Mutating an antibody against a bacterial thioredoxin-like protein

The starting design was an antibody Fv set against a helix and neighboring loops of a bacterial thioredoxin-like fold domain-containing protein, whose sequence here may cover just one domain.

Target: MKILVFSKKDISVIEENYLKDFYDTLQRDNYEVVPVDTEEVDGIAKAEIYDIYSTPSVVVTTNDGTFIQGWKGEIPPLSEVKYYLLT

Starting design: VH: QVQLQQSGPGLVKPSQTLSLTCGISGDSVSKLFVRWNWLRQSPSRGLEWLGRTLYQVGWKNDYAVSMKSRITINPDTSRNQFSLQLNSVTPEDTAVYYCARLLHSPDEVYMGGMDVWGRGTLVTVSS VL: QSVLTQPPSASGTPGQRVTISCSGSSSNIGSFLVNWYQQVPGKPPKLLIYYNSYRPSGVSDRFSGSKSGTSASLAISGLQSEDEADYYCEAADSNRPGRVFGGGTKLTVL

The two are predicted to dock like this:
Amino acid sequence: MKILVFSKKDISVIEENYLKDFYDTLQRDNYEVVPVDTEEVDGIAKAEIYDIYSTPSVVVTTNDGTFIQGWKGEIPPLSEVKYYLLT
Amino acid sequence: QVQLQQSGPGLVKPSQTLSLTCGISGDSVSKLFVRWNWLRQSPSRGLEWLGRTLYQVGWKNDYAVSMKSRITINPDTSRNQFSLQLNSVTPEDTAVYYCARLLHSPDEVYMGGMDVWGRGTLVTVSS
Amino acid sequence: QSVLTQPPSASGTPGQRVTISCSGSSSNIGSFLVNWYQQVPGKPPKLLIYYNSYRPSGVSDRFSGSKSGTSASLAISGLQSEDEADYYCEAADSNRPGRVFGGGTKLTVL
């Protein structure tokens, strides 16, 4: 399972700290968390693949990139994300 | 080589349903990261996106806002094809209709546009 | 009306460089990647440029694309008679599903 986190570089201090806690918790639990910079061509391409039109957003995928669940325009609680990480 | 074969009638009467089919060879209608699109082209409106179907967690369809009350796109995995139905047609629906593949793969360097197109089907809506 | 704005026509002589503009907004070109298509009369569109500036295999390096702000540009160097065609820009848009297109530019090689 992969967790894609779509964001721009220019985010608020509150959002930055929340994302850091989000990353730290998921990585500690040995999940693959992938930051996606939507100001870069490759990040925009990924946003278009998963129909992401706003940031921040979170998408959970299989290891081959198949969409499982997404939260568009928000960062969900960790418990909501972890629900979809069960195989 | 991926190829798209279009079929369907070229003449439709006003108020009836336009029905077209796009057959796929060299690829699968259920292939991940592939969007199967319908478009049309007329002198008055140019090139116009109508809708798409794709398979991820089940089938997902999206339609142009202007069309969504009249349009249906149906994938058919057993025949490896996808269809367009457009209800209640008027002469303003006269156009060349295209099907096209859009491949967005997270692991591919290549692709972000419609790289394979059908030959087009002229559909005339006339009494 | 097309969502993206292109000049309706462009022209040049063999060997010259010509550019075709595509003007959009922050909701499309400003936020998303631009593709370009070439359409020879009687044929379907052919993908010419994707991801702003990348060329598919088999497309000449005489074709180049770029994007700045809410505008994109297609450049054709070393113009040839077979470049005479219609050219369309295309992008995603955050305000509507699917793809938005320019009105097309008819290129004439004199």
């Amino acid at each position: 399972m992969k967790i894609l986190v779509f964001s721009k570089k220019d985010i608020s201090v509150i959002e930055e700290n929340y994302l850091k806690d989000f990353y730290d918790t998921l990585q500690r639990d040995n999940y693959e968390v992938v930051p996606v910079d939507t100001e870069e061509v490759d990040g925009i391409a990924k946003a278009e693949i998963y129909d992401i039109y706003s940031t921040p957003s979170v998408v959970v995928t299989t290891n081959d990139g198949t969409f499982i669940q997404g939260w568009k325009g928000e960062i969900p609680p960790l418990s909501e994300v972890k629900y979809y990480l069960l195989t | 080589q991926v190829q798209l074969q279009q079929s369907g009638p070229g003449l439709v009467k006003p108020s009836q349903t336009l029905s077209l089919t796009c057959g796929i060879s060299g690829d699968s209608v259920s292939k991940l990261f592939v969007r199967w699109n319908w478009l049309r082209q007329s002198p008055s409106r140019g090139l116009e996106w109508l809708g798409r179907t794709l398979y991820q967690v089940g089938w997902k369809n999206d339609y142009a806002v202007s069309m969504k009350s009249r349009i249906t796109i149906n994938p058919d995995t057993s025949r490896n094809q996808f269809s367009l139905q457009l209800n209640s047609v008027t002469p303003e629906d006269t156009a060349v209709y295209y099907c096209a593949r859009l491949l967005h793969s997270p692991d591919e360097v290549y692709m972000g546009g419609m790289d394979v197109w059908g030959r087009g089907t002229l559909v005339t809506v006339s009494s | 009306q097309s969502v993206l704005t292109q000049p309706p026509s462009a022209s040049g002589t063999p060997g010259q460089r010509v550019t075709i503009s595509c003007s959009g907004s922050s909701s499309n070109i400003g936020s998303f990647l631009v593709n370009w298509y070439q359409q020879v009369p009687g044929k379907p569109p052919k993908l010419l440029i994707y991801y702003n500036s990348y060329r598919p295999s088999g497309v000449s390096d005489r074709f180049s694309g770029s994007k700045s702000g809410t505008s994109a540009s297609l450049a054709i160097s070393g113009l040839q008679s077979e470049d005479e065609a219609d050219y369309y820009c295309e992008a995603a848009d955050s305000n509507r599903p699917g793809r938005v297109f320019g009105g097309g530019t008819k290129l004439t090689v004199l």

Numbering runs sequentially along each chain; binder residues are labeled VH or VL, and unlabeled residues are the target's. VL lay along the helical stretch from Val41 to Glu48, while VH covered Ile49, Asp51 and the loop around Gly65 and Phe67. Each variant was built on the best design so far, the incumbent, and compared with it. However plausible they look, the structures and binding effects here are all predictions, with no measurement behind them.

The first variant combined VH F33L and Q56L, and the predicted effect was strongly negative. VH Phe33, in CDR-H1, had rested against Gly65, and VH Gln56, in CDR-H2, against Phe67. Glycine leaves backbone exposed, which a flat ring may cover better than leucine does, but the variant could not be placed reliably and neither mutation can be blamed alone.

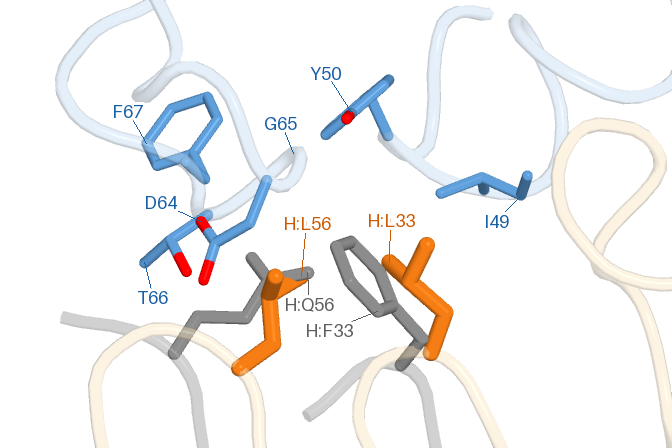
VH F33L and Q56L near Gly65 and Phe67, with old side chains gray, new ones orange and target residues blue. Dashes in these pictures mark polar contacts in a single prediction; the text counts only contacts that most of the models share.

VH F33V with Q56I was also computed to be highly unfavorable. These beta-branched residues again removed the ring beside Gly65 and the polar amide beside Phe67, and no dependable pose emerged. Hydrophobicity alone seemed insufficient for this pair of positions.

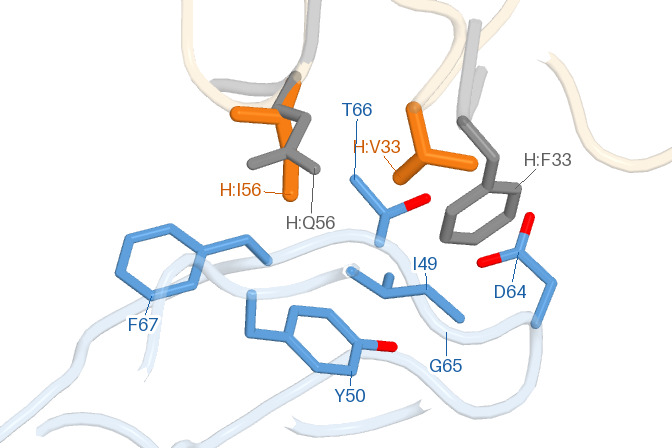
VH F33V and Q56I, laid onto the earlier design's pose, near Gly65 and Phe67.

VL L33N was predicted to be harmful. The CDR-L1 leucine had nestled against Val41, Ile44, Ala45 and Glu48, with a backbone hydrogen bond to Glu48. Asparagine is similar in size but polar, and probably suited this largely greasy patch poorly, though its own placement was uncertain.

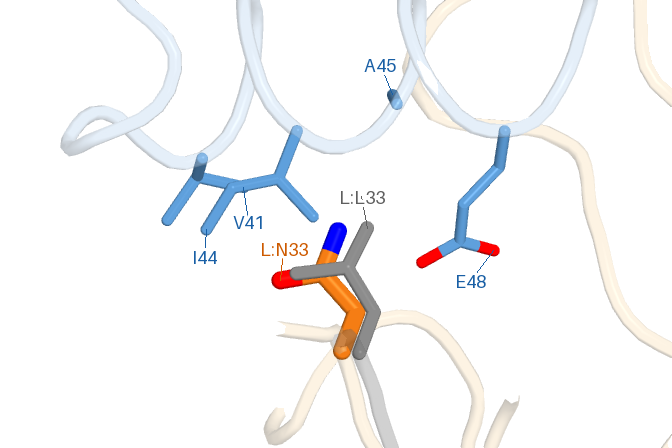
VL L33N with Val41, Ile44, Ala45 and Glu48.

For VH R35Y together with P106I, the predicted effect was negative. VH Arg35, in CDR-H1, had formed a salt bridge with Asp51 and a hydrogen bond to the Ile49 backbone, while VH Pro106, in CDR-H3, leaned on Ile49. The binding mode became unclear, and either the lost charge or the lost rigidity of proline could have been responsible.

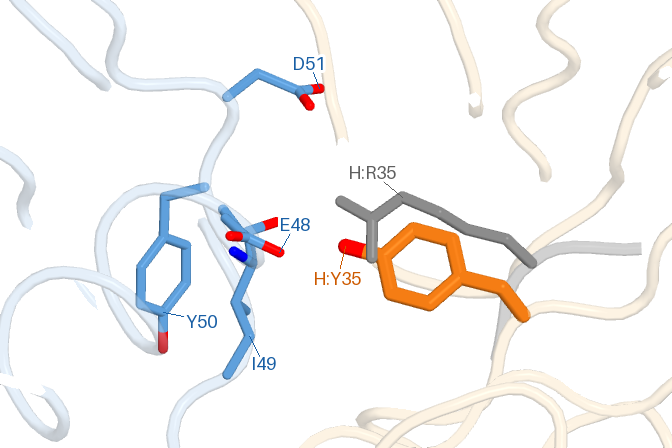
VH R35Y with Glu48, Ile49, Tyr50 and Asp51.

VL Y51W was predicted to be harmless but no help. The CDR-L2 tyrosine had touched Val41 and Ala45, whereas the larger tryptophan kept only Ala45. The incumbent stayed.

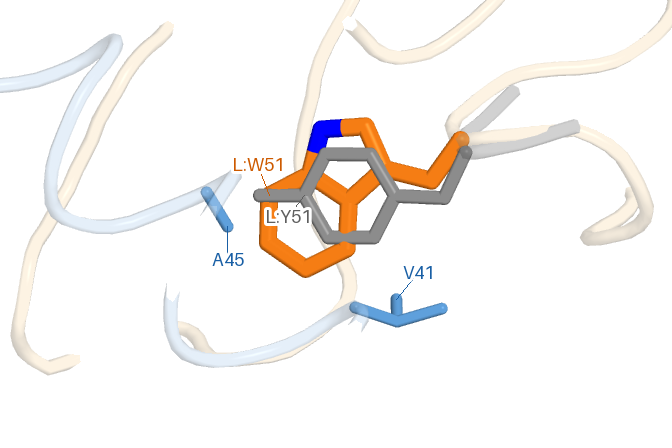
VL Y51W beside Val41 and Ala45.

The predicted effect of VL Y51F was likewise neutral, and it was not adopted. Phenylalanine also met Ala45 without Val41. With all three aromatics performing similarly, the tyrosine hydroxyl appeared dispensable.

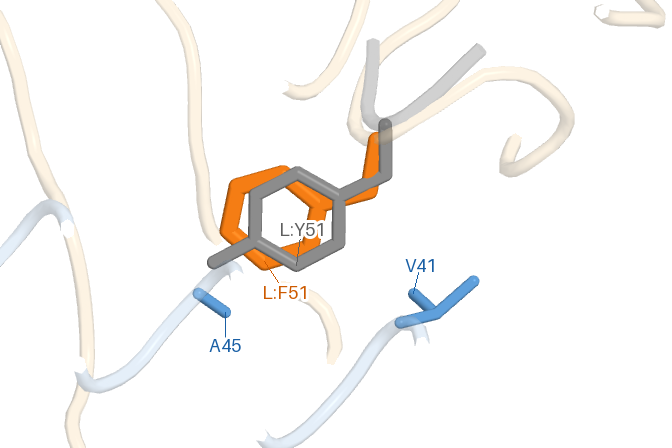
VL Y51F beside Val41 and Ala45.

Pairing VL F32K with L33R was computed to be very unfavorable. VL Phe32 had lain against Glu48 and Tyr53, next to the leucine on the helix. Positive charges might look attractive near Glu48, but these replaced nonpolar packing surfaces, which may explain why the model found no convincing arrangement.

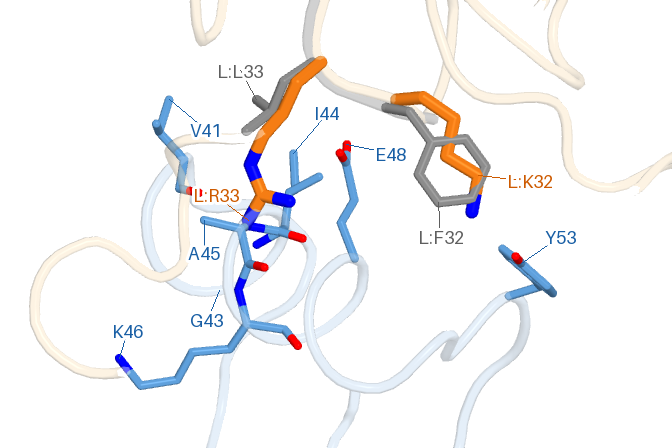
VL F32K and L33R, laid onto the earlier design's pose, with nearby residues including Val41, Ile44, Glu48 and Tyr53.

VH L32N was computed to be strongly favorable and gave a new incumbent. The CDR-H1 leucine had only grazed Asp64 and Thr66, and asparagine merely brushed Thr66. Elsewhere, VH Phe33 gained contact with Tyr50, VH Asp62 no longer sat near the like-charged Asp51, and VL Ser94 lost its packing against Tyr53. An amide may suit this polar edge better, but the local contacts do not explain so large a gain.

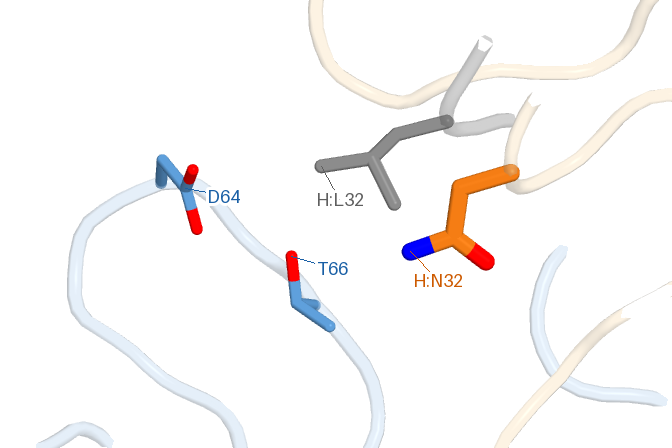
VH L32N next to Asp64 and Thr66.

The predicted effect of VH H104F was negative. In the incumbent, this CDR-H3 histidine touched Ala45, Glu48 and Ile49; phenylalanine retained only Ile49. VH Asn32 gained a hydrogen bond to Thr66, but VH Phe33 lost Tyr50, VH Pro106 lost Ile49, and VL Leu33 stopped packing against Glu48. The larger, nonpolar ring apparently disturbed the fit around the helix.

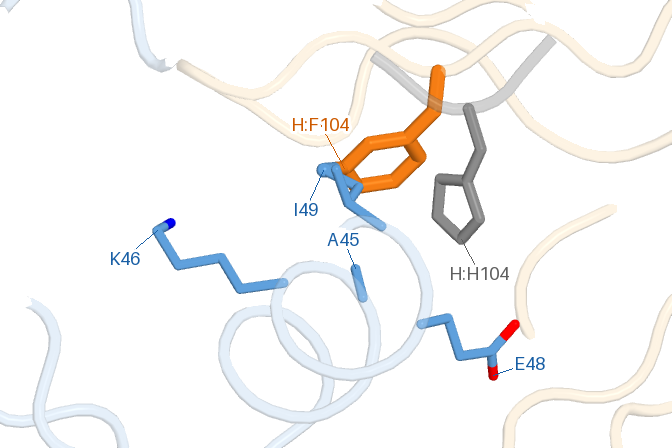
VH H104F with Ala45, Lys46, Glu48 and Ile49.

VH R35G plus VL R99H was predicted to be severely harmful. VH Arg35 had been pairing with Asp51 and hydrogen bonding to the backbone of Glu48 and Ile49, while VL Arg99, in CDR-L3, formed a salt bridge with Glu48. Glycine has no side chain and histidine is mostly neutral, so both acids presumably lost a partner. No trustworthy pose was found.

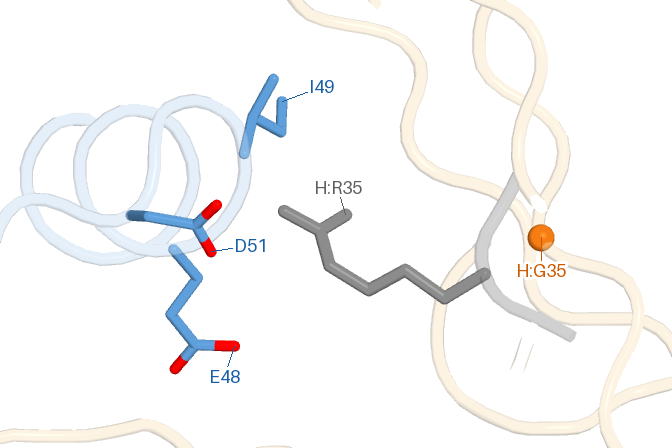
VH R35G with Glu48, Ile49 and Asp51.

VH R35K was predicted to be helpful, and the variant became the incumbent. Lysine preserved the Asp51 salt bridge and the hydrogen bonds to the Glu48 and Ile49 backbone. VH Asn32 picked up a hydrogen bond to Thr66, although VH Phe33 lost Tyr50 and VH Asp62 was again close to Asp51. The compact ammonium group may fit better than arginine's broad guanidinium, but these mixed changes leave the reason open.

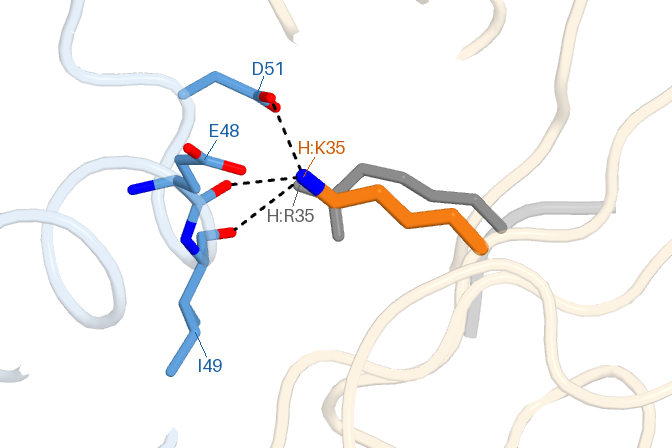
VH R35K with Glu48, Ile49 and Asp51.

VL L33K was computed to be highly unfavorable. It put a charge where leucine had covered Val41, Ile44 and Ala45, and the complex could not be modelled with confidence. Together with the asparagine result, this suggested that the patch needs a nonpolar partner despite the nearby Glu48.

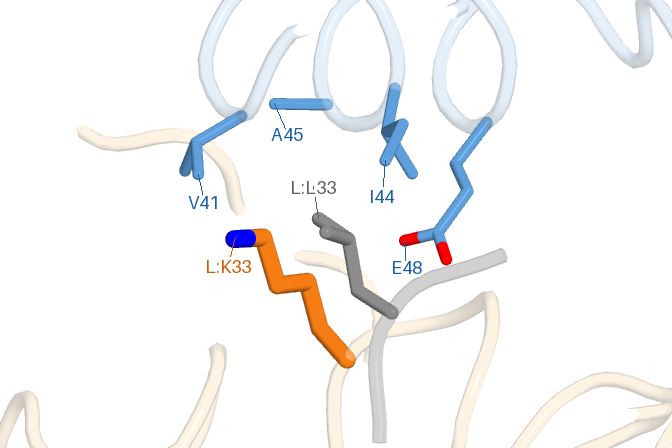
VL L33K with Val41, Ile44, Ala45 and Glu48.

For VH E108F with M111P, both in CDR-H3, the predicted effect was positive, and both were carried forward. VH Glu108 had made no consistent contact, whereas phenylalanine settled against Val41, Asp42 and Ala45, extending coverage of the helix and removing a negative charge from an interface with several target acids. Neither methionine nor proline at VH 111 steadily touched the target. The new packing is an appealing explanation, but proline may have helped shape the loop, and their shares were not separated.

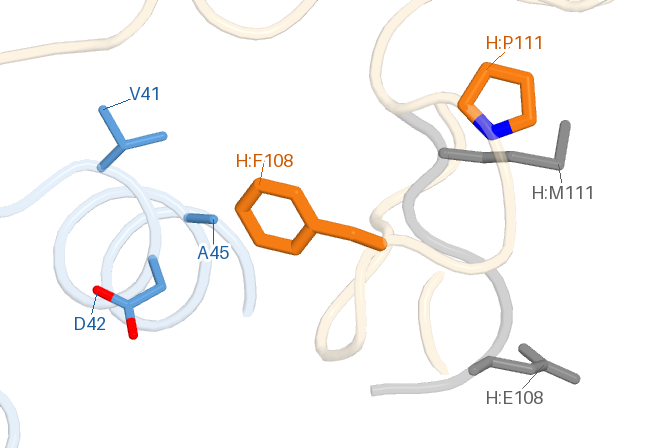
VH E108F and M111P, with the old binder laid onto the new pose, near Val41, Asp42 and Ala45.

The combination of VH F33D and K35F was predicted to be very harmful. VH Phe33 had by then been contacting Ile49 as well as Gly65, and VH Lys35 had paired with Asp51. The variant swapped a packing ring for an acid and a salt-bridging amine for a ring. Both plausibly mismatched their surroundings, though no reliable pose was available to show how.

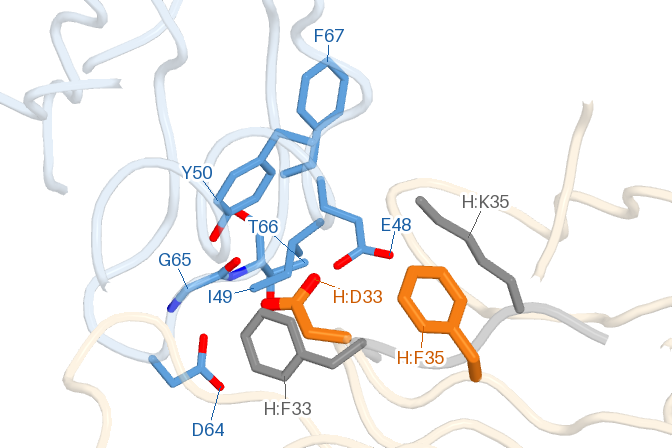
VH F33D and K35F with nearby residues including Glu48, Ile49, Gly65 and Phe67.

VH K35R with F108D had a large negative predicted effect. Arginine kept the Asp51 salt bridge and the Ile49 backbone bond, but lacked the one to Glu48. Aspartate gave up the ring's contacts with Val41, Asp42 and Ala45, and VH Asn32 no longer packed against Thr66. Arginine had already fared worse than lysine, so the loss cannot be assigned to VH 108 alone.

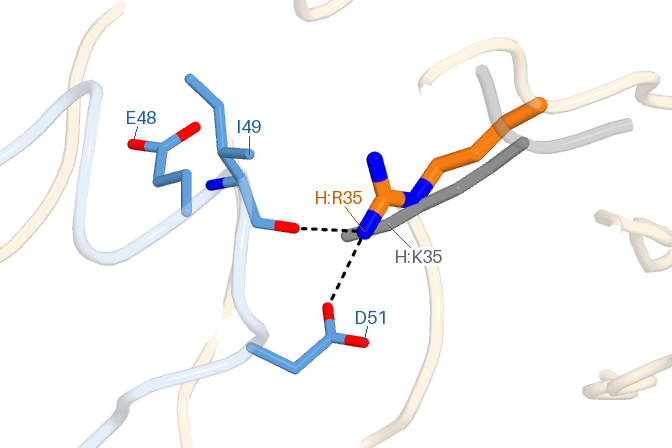
VH K35R with Glu48, Ile49 and Asp51.

VL S94K was computed to be neither favorable nor unfavorable, leaving the incumbent in place. Serine and lysine at this CDR-L3 position both only skimmed Tyr53, consistent with a peripheral site.

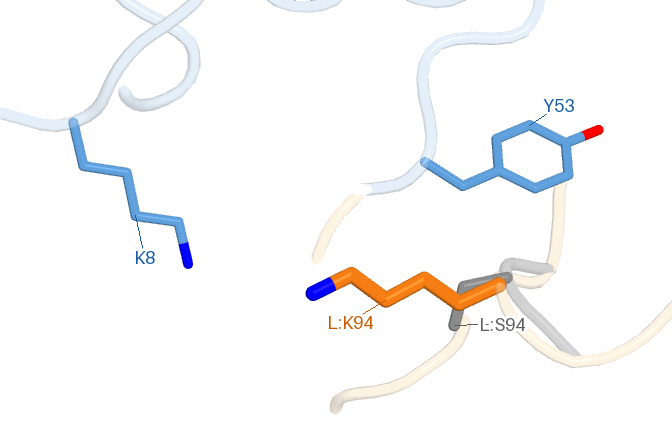
VL S94K near Lys8 and Tyr53.

The best design overall carried VH L32N, R35K, E108F and M111P, with VL unchanged. Its predicted binding was far better than that of the start, and its interface was modelled confidently.

Final design: VH: QVQLQQSGPGLVKPSQTLSLTCGISGDSVSKNFVKWNWLRQSPSRGLEWLGRTLYQVGWKNDYAVSMKSRITINPDTSRNQFSLQLNSVTPEDTAVYYCARLLHSPDFVYPGGMDVWGRGTLVTVSS VL: QSVLTQPPSASGTPGQRVTISCSGSSSNIGSFLVNWYQQVPGKPPKLLIYYNSYRPSGVSDRFSGSKSGTSASLAISGLQSEDEADYYCEAADSNRPGRVFGGGTKLTVL

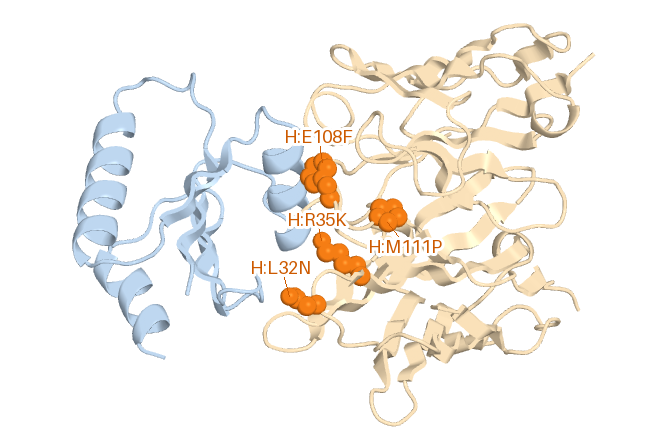
The whole final complex, with the target pale blue, the binder pale orange and side chains that differ from the start as orange spheres.

The predictions favor a binder that covers the nonpolar face of this target's helix and meets the adjacent acids with positive charges. Around Val41, Ile44 and Ala45, that meant leucine at VL 33, an aromatic at VL 51 and phenylalanine at VH 108, the last introduced alongside VH Pro111. Asp51 paired with VH Lys35 and VH Arg52, with lysine preferred to arginine at VH 35, and Glu48 paired with VL Arg99. VH His104 and VH Pro106 covered Ile49, while VL Phe32 lay against Glu48 and Tyr53. Along the target's loop, the favored design placed a small polar amide, VH Asn32, at Thr66, with VH Phe33 on Gly65 and VH Gln56 on Phe67.

The clearest things to avoid, by these predictions, are asparagine or lysine at VL 33 and phenylalanine at VH 104. Removing the positive charge at VH 35, replacing the ring at VH 33 or VL 32, and putting aspartate at VH 108 also look risky, though each was tested only alongside another mutation.